Researcher: One phenylalanine on a helix of this target is touched by five residues of the starting binder, so it seems the place to begin. The target is a DUF721 domain-containing protein from the Bacteroidota/Chlorobiota group, and the binder is an 82-residue minibinder.

Target sequence: MRRTNTEPLKDVIQRFLKIYGGDRKIKEIKLQNSWANVVGNNVDRQTEFIKISKSTFYVKLNSSVVKHELSMMKSKIIKRLNEEVGETLINEIVFL

Starting binder sequence: SEEEEREELERYKIGVAYFLNAIVNADSEEEIREIASFLGLSPERVRAKAKEYARVAYALLQKIMNAETEEELDRIARAIFQ

A model of the two together, with the target as the first chain:
Amino acid sequence: MRRTNTEPLKDVIQRFLKIYGGDRKIKEIKLQNSWANVVGNNVDRQTEFIKISKSTFYVKLNSSVVKHELSMMKSKIIKRLNEEVGETLINEIVFL
Amino acid sequence: SEEEEREELERYKIGVAYFLNAIVNADSEEEIREIASFLGLSPERVRAKAKEYARVAYALLQKIMNAETEEELDRIARAIFQ
Repeated sequence: MRRTNTEPLKDVIQRFLKIYGGDRKIKEIKLQNSWANVVGNNVDRQTEFIKISKSTFYVKLNSSVVKHELSMMKSKIIKRLNEEVGETLINEIVFL
Repeated sequence: SEEEEREELERYKIGVAYFLNAIVNADSEEEIREIASFLGLSPERVRAKAKEYARVAYALLQKIMNAETEEELDRIARAIFQ
């Protein structure tokens, strides 16, 4: 890696993406960004954290009621999230 | 062109979002040291940022992805990474 005293933060960020990022990681970010559209504003406002690891979508919700409701809809949510990125990226949701 | 500028902004957004996720989800000393090297920060400072942003990572992602200009995104990135 090359260091400079004047390297813009944008260039640092894009170099990091080029070295460690990949097509799959980019699609994971796009899938995360689609969460609000798939689950709606009420659920979105309860959403604290999203992480994708391998093919599992981990989500922390601030409401146990919402968590229970969404757990009954996992298959539908998985399908709609994958549709947003045009491929099957995740196959499971885990509520944290 | 206008299309090229939009594509560049989107690529920059993806980079900012990816880097934020890397910080928040770092699991090993090696990952933390690599992030620290890129940002010019100590590993201890990176760990502090990871802890700070874990609680608000989703809100930051939305802010990043909703940025309308490179200038706005630059400000968000500086706040996160510096």

What surrounds that phenylalanine, and how far can the answers be trusted?

Modeller: Nothing here comes from a laboratory measurement; the structures and the effects on binding are all computational predictions. The phenylalanine is the target's F16. In the starting model, Y18, F19 and A22 from the binder's helix 1 meet it, along with I35 and F38 from helix 2. To one side, the target's K10 sits between two binder acids, E8 and E70, with Y12 also against it. Further away, binder residues Y58 and Q62 on helix 4 hydrogen-bond to the target's D44. The starting design is the first reference, and a substitution is kept only if its design is predicted to do better than the best design so far.

Researcher: Take V24L, near the end of helix 1. What does the longer side chain do?

Modeller: V24L is predicted to leave binding about unchanged, so V24 stays. Valine has no steady contact with the target here, and neither does leucine. Exchanging one greasy side chain for a slightly larger one probably matters little where neither reaches the partner.

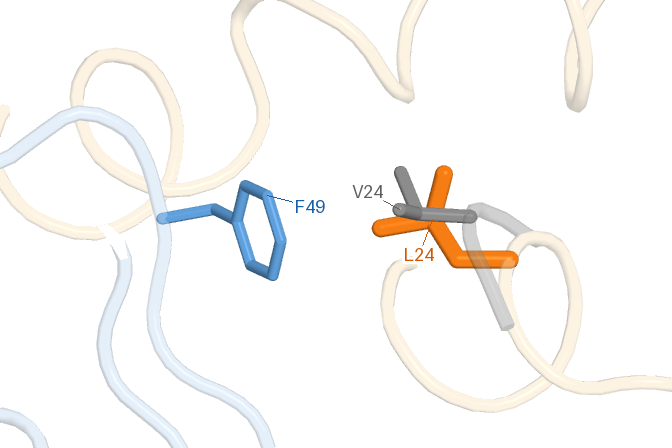
Close-up of V24L near target residue F49, with the old side chain in gray, the new one in orange and the target in blue. Dashes in these pictures mark polar contacts in a single prediction; some don't hold up in repeat predictions, and the text doesn't count them.

Researcher: Next, N21L on helix 1 together with F38I on helix 2. How does that pair fare?

Modeller: The pair is predicted to weaken binding, and neither substitution is kept. N21 hydrogen-bonds to the target's Q32, and L21 has no steady contact. F38 lies against V12, R15, F16, I19 and Y20 of the target, whereas I38 holds none of them. The binder also shifts on the surface, and I14, V16 and A22 each lose a contact. A likely reason is that isoleucine lacks the broad aromatic ring that covers this patch, though the pair doesn't show how much each substitution contributes.

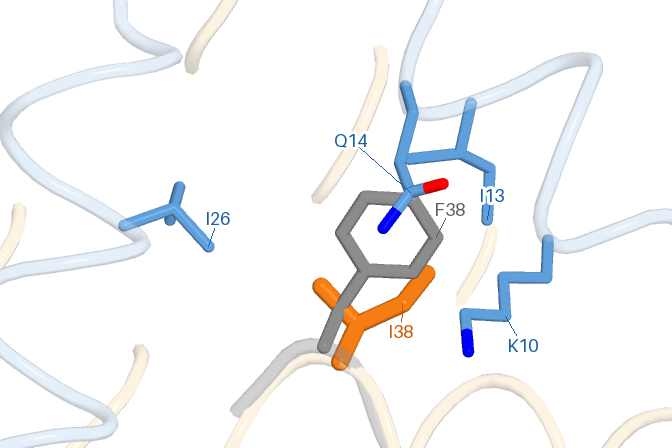
Close-up of F38I, with the old binder laid onto the new pose and target residues K10, I13, Q14 and I26 shown.

Researcher: What about F38Y, alone at that same helix 2 position?

Modeller: With F38Y, the modelled interface is rated about level with the best design so far, so F38 remains. Y38 still rests against the target's V12, F16 and Y20, but no longer against R15 or I19. Nearby, I35 loses its contact with F16. Tyrosine keeps an aromatic ring, which may be why most of the patch stays covered.

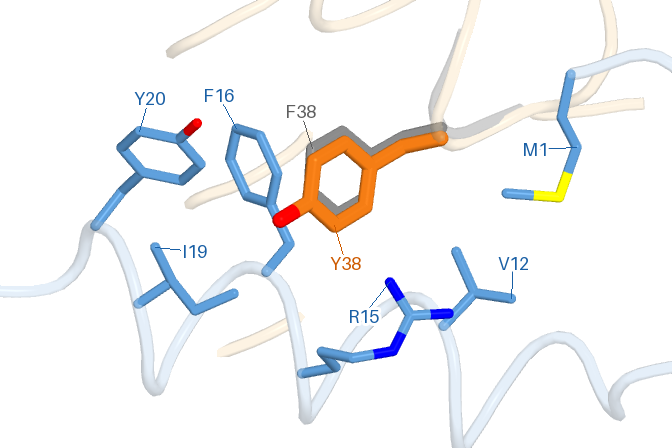
Close-up of F38Y, with target residues M1, V12, R15, F16, I19 and Y20.

Researcher: Then A77R, on helix 5. What follows from putting arginine there?

Modeller: A77R is predicted to diminish binding by a large margin, and A77 is retained. The alanine only grazes the target's L9 and I13. In the arginine design the binder adopts a different pose, where R77 lies against the target's Q32 and hydrogen-bonds to N33. Those new contacts belong to another arrangement, so they aren't simple additions to the old one. A long, charged side chain is probably a poor fit beside two greasy residues.

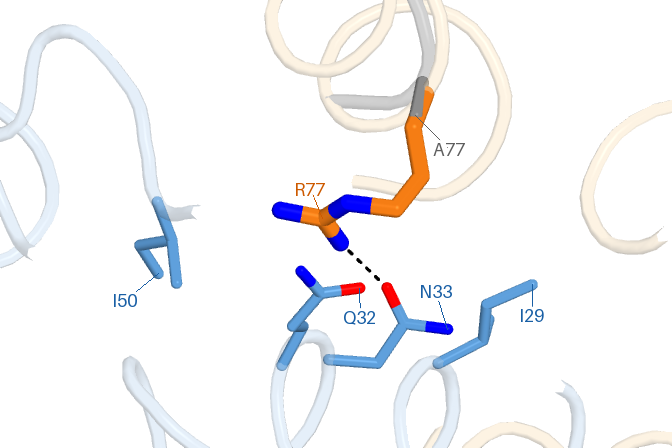
Close-up of A77R, with the old binder laid onto the new pose and target residues I29, Q32, N33 and I50 shown.

Researcher: Consider A57S, near the start of helix 4. What does the added hydroxyl do?

Modeller: A57S is predicted to boost binding, so S57 is carried forward in the new best design so far. A57 has no steady contact, and S57 makes only a light one with the target's E48 and F49. Elsewhere, E8 gains a hydrogen bond to the target's Q14 and R55 comes to rest against E48, while I14 loses K30 and I35 loses F16. Serine's small polar group may suit the edge beside E48, but such modest changes don't fully explain the gain.

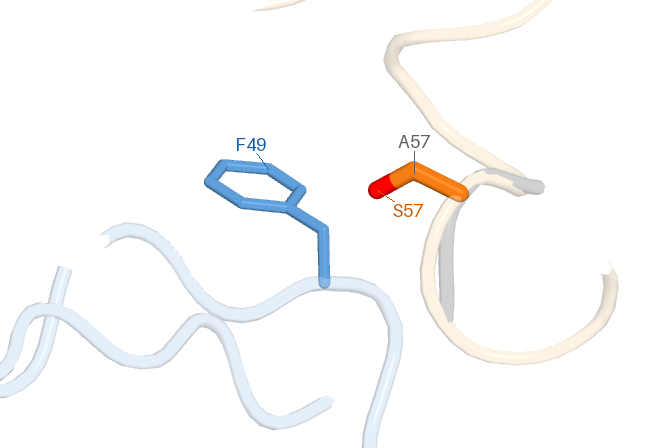
Close-up of A57S beside target residue F49.

Researcher: Now G40P, in the loop between helices 2 and 3, combined with R45K on helix 3. What happens?

Modeller: The modelled interface deteriorates, and both original residues stay. G40 barely meets the target's R2 and R3, and P40 has no steady contact. R45 sits close to R2, a residue of like charge, and K45 has no steady contact either. Farther off, E8 loses its hydrogen bond to Q14, and Q82 comes away from the target's L9. Proline's stiffness may not suit this loop, but the two substitutions can't be separated here.

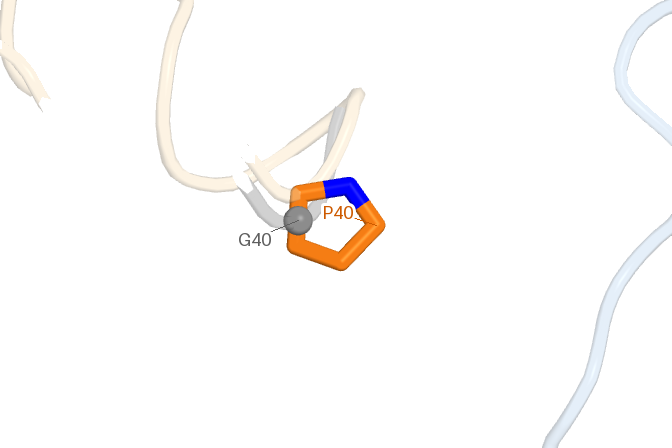
Close-up of G40P, where no target residue is close enough to be drawn.

Researcher: And G40Y, on its own in that loop?

Modeller: G40Y is predicted to weaken binding, so the glycine stays. Y40 does find a partner, lying against the target's N5, where G40 had only faint contact with R2 and R3. Yet the same two distant contacts go missing as with the proline pair: E8 with Q14, and Q82 with L9. One inference is that the loop has little room for a bulky side chain, and the single new contact doesn't make up for the losses.

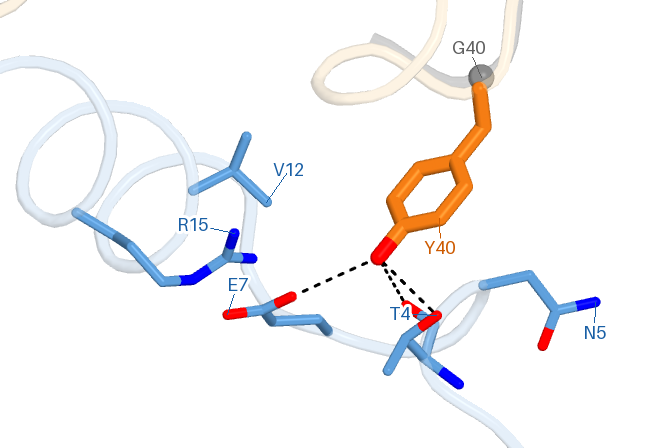
Close-up of G40Y, with target residues T4, N5, E7, V12 and R15.

Researcher: What if E8V and Y18R, both on helix 1, are made together?

Modeller: Together they are predicted to leave binding about where it was, and neither is adopted. E8 has a salt bridge and packing with the target's K10 and a hydrogen bond to Q14; V8 merely brushes K10. Y18 touches F16, L17, Y20, G21, K25 and I29, and its side chain hydrogen-bonds to the backbone of Y20. R18 keeps all of that except the contact with G21. The long arginine evidently still spans much of the patch in the model, though a gain at one position could be hiding a loss at the other.

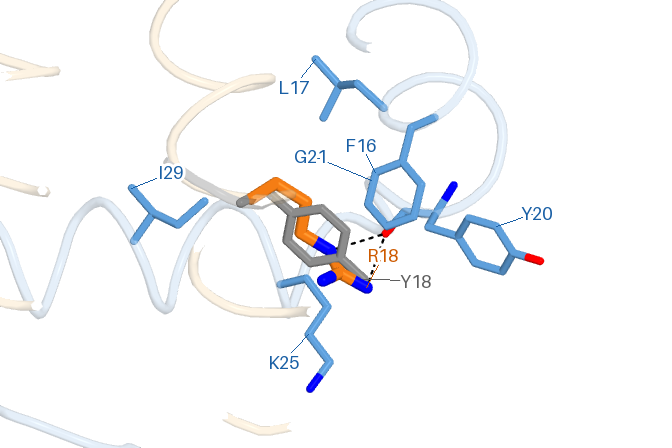
Close-up of Y18R, with target residues F16, L17, Y20, G21, K25 and I29.

Researcher: R55Y falls in the loop just before helix 4. What does exchanging that charge for an aromatic ring do?

Modeller: R55Y is predicted to diminish binding, so R55 stays. The arginine packs against the target's E48 and forms a salt bridge with it. Y55 turns to F49 instead, and the salt bridge is gone. Three binder residues on helix 1 also lose contacts: I14 with I29, N21 with Q32, and N25 with K51. The plainest inference is that an acidic target residue favors a positive partner, which tyrosine can't be.

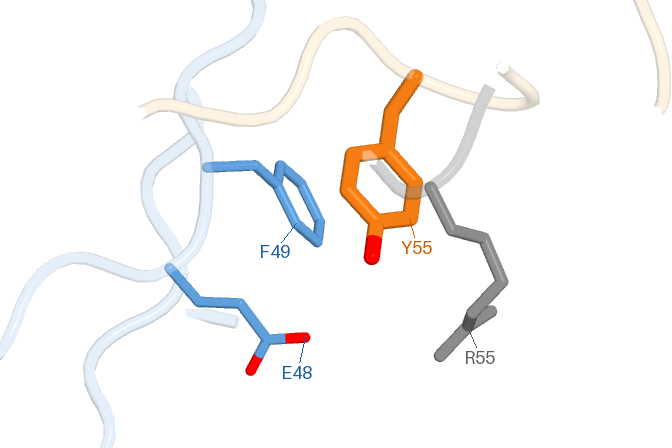
Close-up of R55Y, with the old binder laid onto the new pose and target residues E48 and F49 shown.

Researcher: Back to helix 4 for S57G. What does removing that side chain do?

Modeller: S57G is predicted to weaken binding, and S57 remains. The light contact with E48 and F49 disappears. R55 loses both its packing and its salt bridge with E48, and E8 loses its hydrogen bond to Q14, while I35 regains F16. Glycine has no side chain to offer and makes helices more flexible, which may loosen this edge. Serine is thus favored over both alanine and glycine at this position.

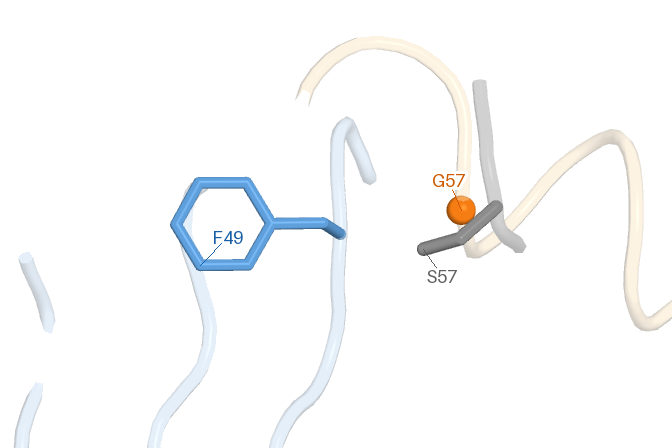
Close-up of S57G beside target residue F49.

Researcher: E8Q on helix 1 removes a charge but keeps a similar size. Does the model respond?

Modeller: Hardly: E8Q is predicted to leave binding about the same, and E8 is kept. Its salt bridge and packing with the target's K10 vanish, as does the hydrogen bond to Q14, leaving Q8 without steady contact. E70 still offers K10 a negative partner, which may be why neutralizing E8 costs so little.

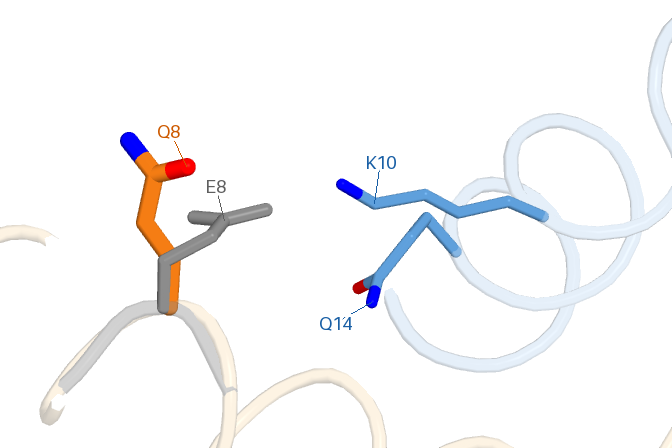
Close-up of E8Q, with target residues K10 and Q14.

Researcher: Then F19Y on helix 1 with E70F on helix 5. What is the result?

Modeller: This pair is predicted to weaken binding greatly, and neither substitution goes forward. Y19 keeps the contacts F19 had with the target's I13 and F16. E70 has a salt bridge and packing with K10, while F70 scarcely reaches it. Away from both positions, F38 loses V12 and R15, and R55 loses its packing on E48. Losing the negative charge opposite K10 is a plausible contributor, but F19Y can't be cleared, because the two come together.

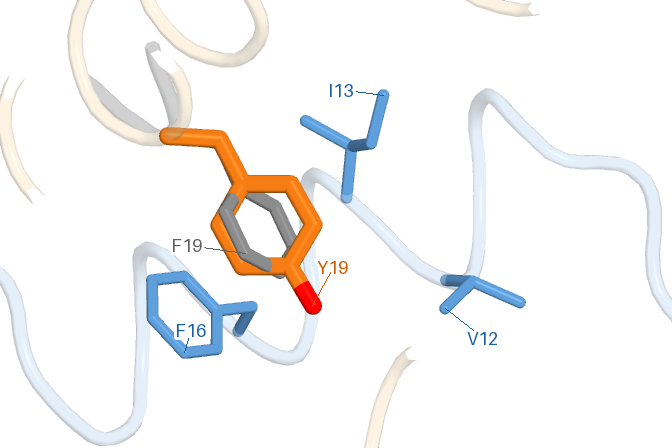
Close-up of F19Y, with target residues V12, I13 and F16.

Researcher: What does N21T do on helix 1?

Modeller: With N21T, the modelled interface deteriorates, so N21 stays. The asparagine's hydrogen bond to Q32 is lost, and T21 has no steady contact in its place. E8 also loses its hydrogen bond to Q14, and both I14 and A17 lose their packing on the target's I29. Those lost greasy contacts may matter as much as the missing hydrogen bond.

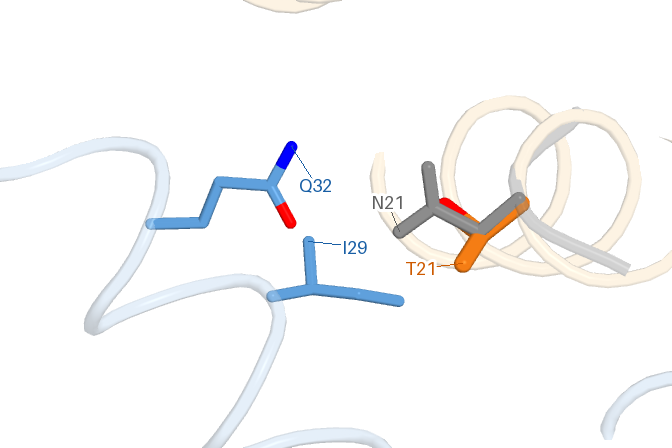
Close-up of N21T, with target residues I29 and Q32.

Researcher: L61F is on helix 4. How does the larger, aromatic side chain behave?

Modeller: L61F is predicted to strengthen binding, and F61 joins S57 in the new best design so far. L61 rests against the target's Q32 alone, whereas F61 reaches I29, Q32 and N33. Y58 also gains a backbone-to-backbone hydrogen bond with E48. The likely reason is size: phenylalanine covers more of the target than leucine does.

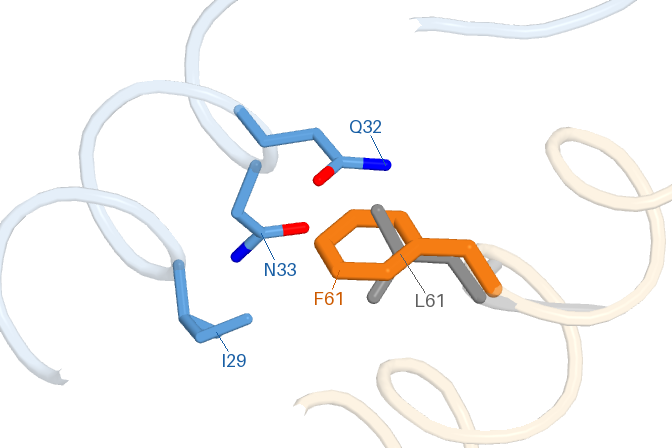
Close-up of L61F, with target residues I29, Q32 and N33.

Researcher: With F61 in place, what does N21L do by itself?

Modeller: N21L is predicted to make little difference, so N21 remains. The hydrogen bond to Q32 is exchanged for faint contact with I29 and Q32. Leucine's greasy surface near I29 may offset the lost polar contact. That hydrogen bond therefore doesn't look essential, though the threonine design was judged without F61 beside it, so the two results aren't strictly comparable.

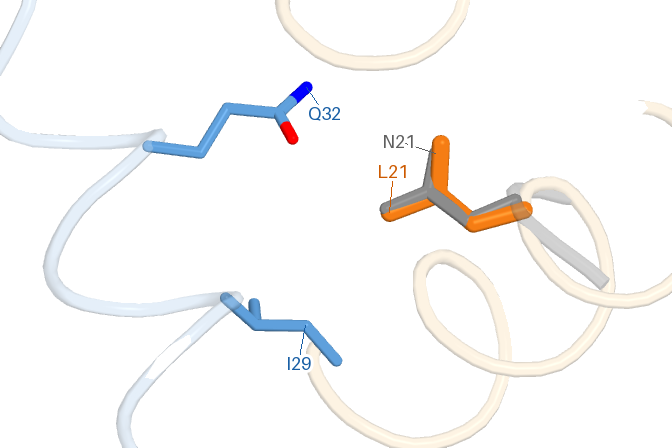
Close-up of N21L, with target residues I29 and Q32.

Researcher: Now Y18F on helix 1 and Y58H on helix 4, made together. What changes?

Modeller: The modelled interface improves, and both substitutions are carried forward. F18 keeps Y18's packing on F16, L17, Y20, G21 and K25 but gives up the hydrogen bond to Y20's backbone. H58 keeps the hydrogen bond to D44, the contact with T47 and the backbone pairing with E48, but loses W35 and I50. S57 gains a backbone pairing with E48, while R78 loses L9. Phenylalanine plausibly suits the greasy patch without needing a hydroxyl, but the gain can't be assigned to either substitution.

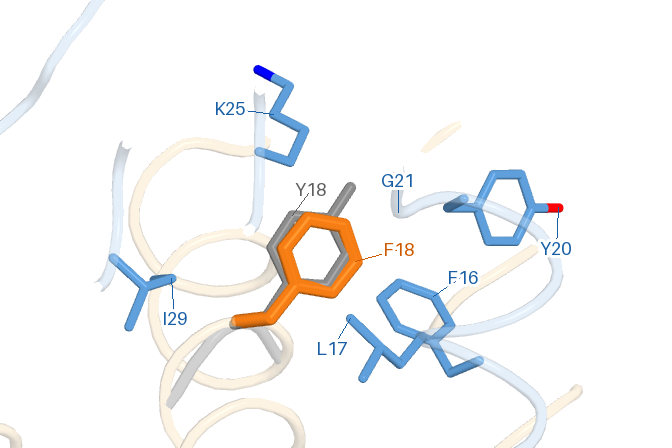
Close-up of Y18F, with target residues F16, L17, Y20, G21, K25 and I29.

Researcher: R11S, on helix 1, swaps a long charged side chain for a short one. What is the effect?

Modeller: R11S is predicted to leave binding essentially level, and R11 stays. In the best design so far, R11 only skims the target's Q14 and L17, and S11 still skims L17. With so little contact at stake, a small effect is unsurprising.

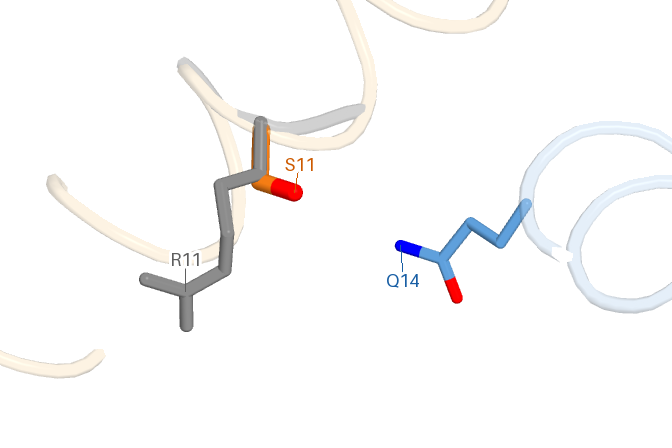
Close-up of R11S beside target residue Q14.

Researcher: And E8D with Y12H, both on helix 1 near K10?

Modeller: This pair is predicted to bring no clear change, so E8 and Y12 are kept. D8 loses the salt bridge and packing with K10, probably because aspartate is shorter than glutamate. H12 still lies against K10, as Y12 does. E70 loses its packing on K10, and Q82 loses L9. The pair can't show whether one substitution offsets the other.

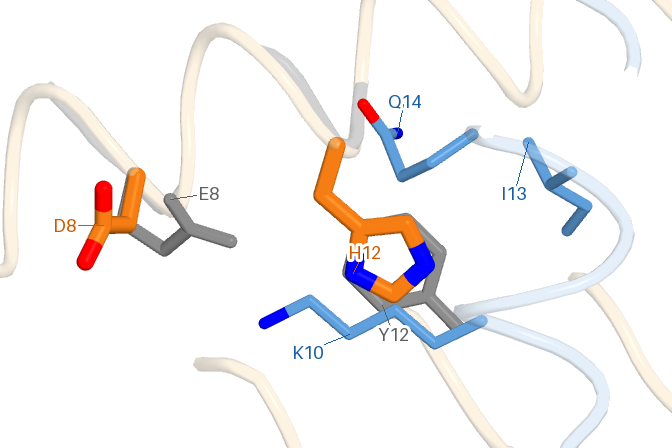
Close-up of Y12H and E8D, with target residues K10, I13 and Q14.

Researcher: Which design stands as the overall best, and how does it compare with the start?

Modeller: It is the design carrying Y18F, A57S, Y58H and L61F, and it is predicted to bind far better than the starting design. The model of its interface is a confident one, though whether it binds in reality is unknown.

Final binder sequence: SEEEEREELERYKIGVAFFLNAIVNADSEEEIREIASFLGLSPERVRAKAKEYARVSHALFQKIMNAETEEELDRIARAIFQ

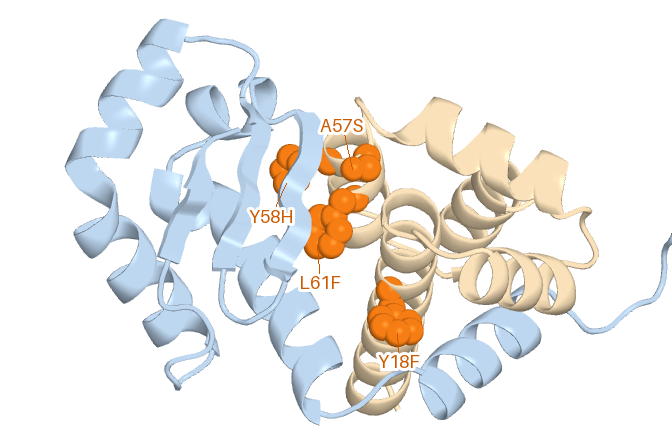
The whole final complex, with the target in pale blue, the binder in pale orange and the side chains that differ from the start as orange spheres.

Researcher: What, then, does this target want from a binder?

Modeller: Around the target's F16, the predictions favor a greasy, largely aromatic cover. F18, F19, A22, I35 and F38 supply it in the final model. At position 38 an aromatic ring looks important: tyrosine roughly holds level, while isoleucine appears only in a weakened pair. Position 18 is less settled, since phenylalanine comes with a gain and arginine with no change, each alongside another substitution.

Beside I29, Q32 and N33, a large aromatic side chain at position 61 is favored over leucine. At position 21, asparagine or leucine is preferable to threonine, with the caution that their surroundings differ.

Charge matters unevenly. R55 opposite the target's E48 is worth keeping. E8 tolerates change, even though it touches K10. E70 deserves more care, because its loss features in a greatly weakened pair, though that pair doesn't prove its role.

At the edge near E48, a small polar serine at position 57 is favored over alanine or glycine. H58 and Q62 both hydrogen-bond to D44, but histidine's own share of the gain at position 58 is unknown.

As for what to avoid, the predictions speak against arginine at position 77, near L9 and I13, and against tyrosine in the loop at G40; proline there is doubtful too, having been seen only in a pair. Positions 11 and 24 have little contact with the target, and the substitutions there change little. The broader lesson is to judge a substitution by what the whole interface keeps, since a new contact in one place can come with losses in another.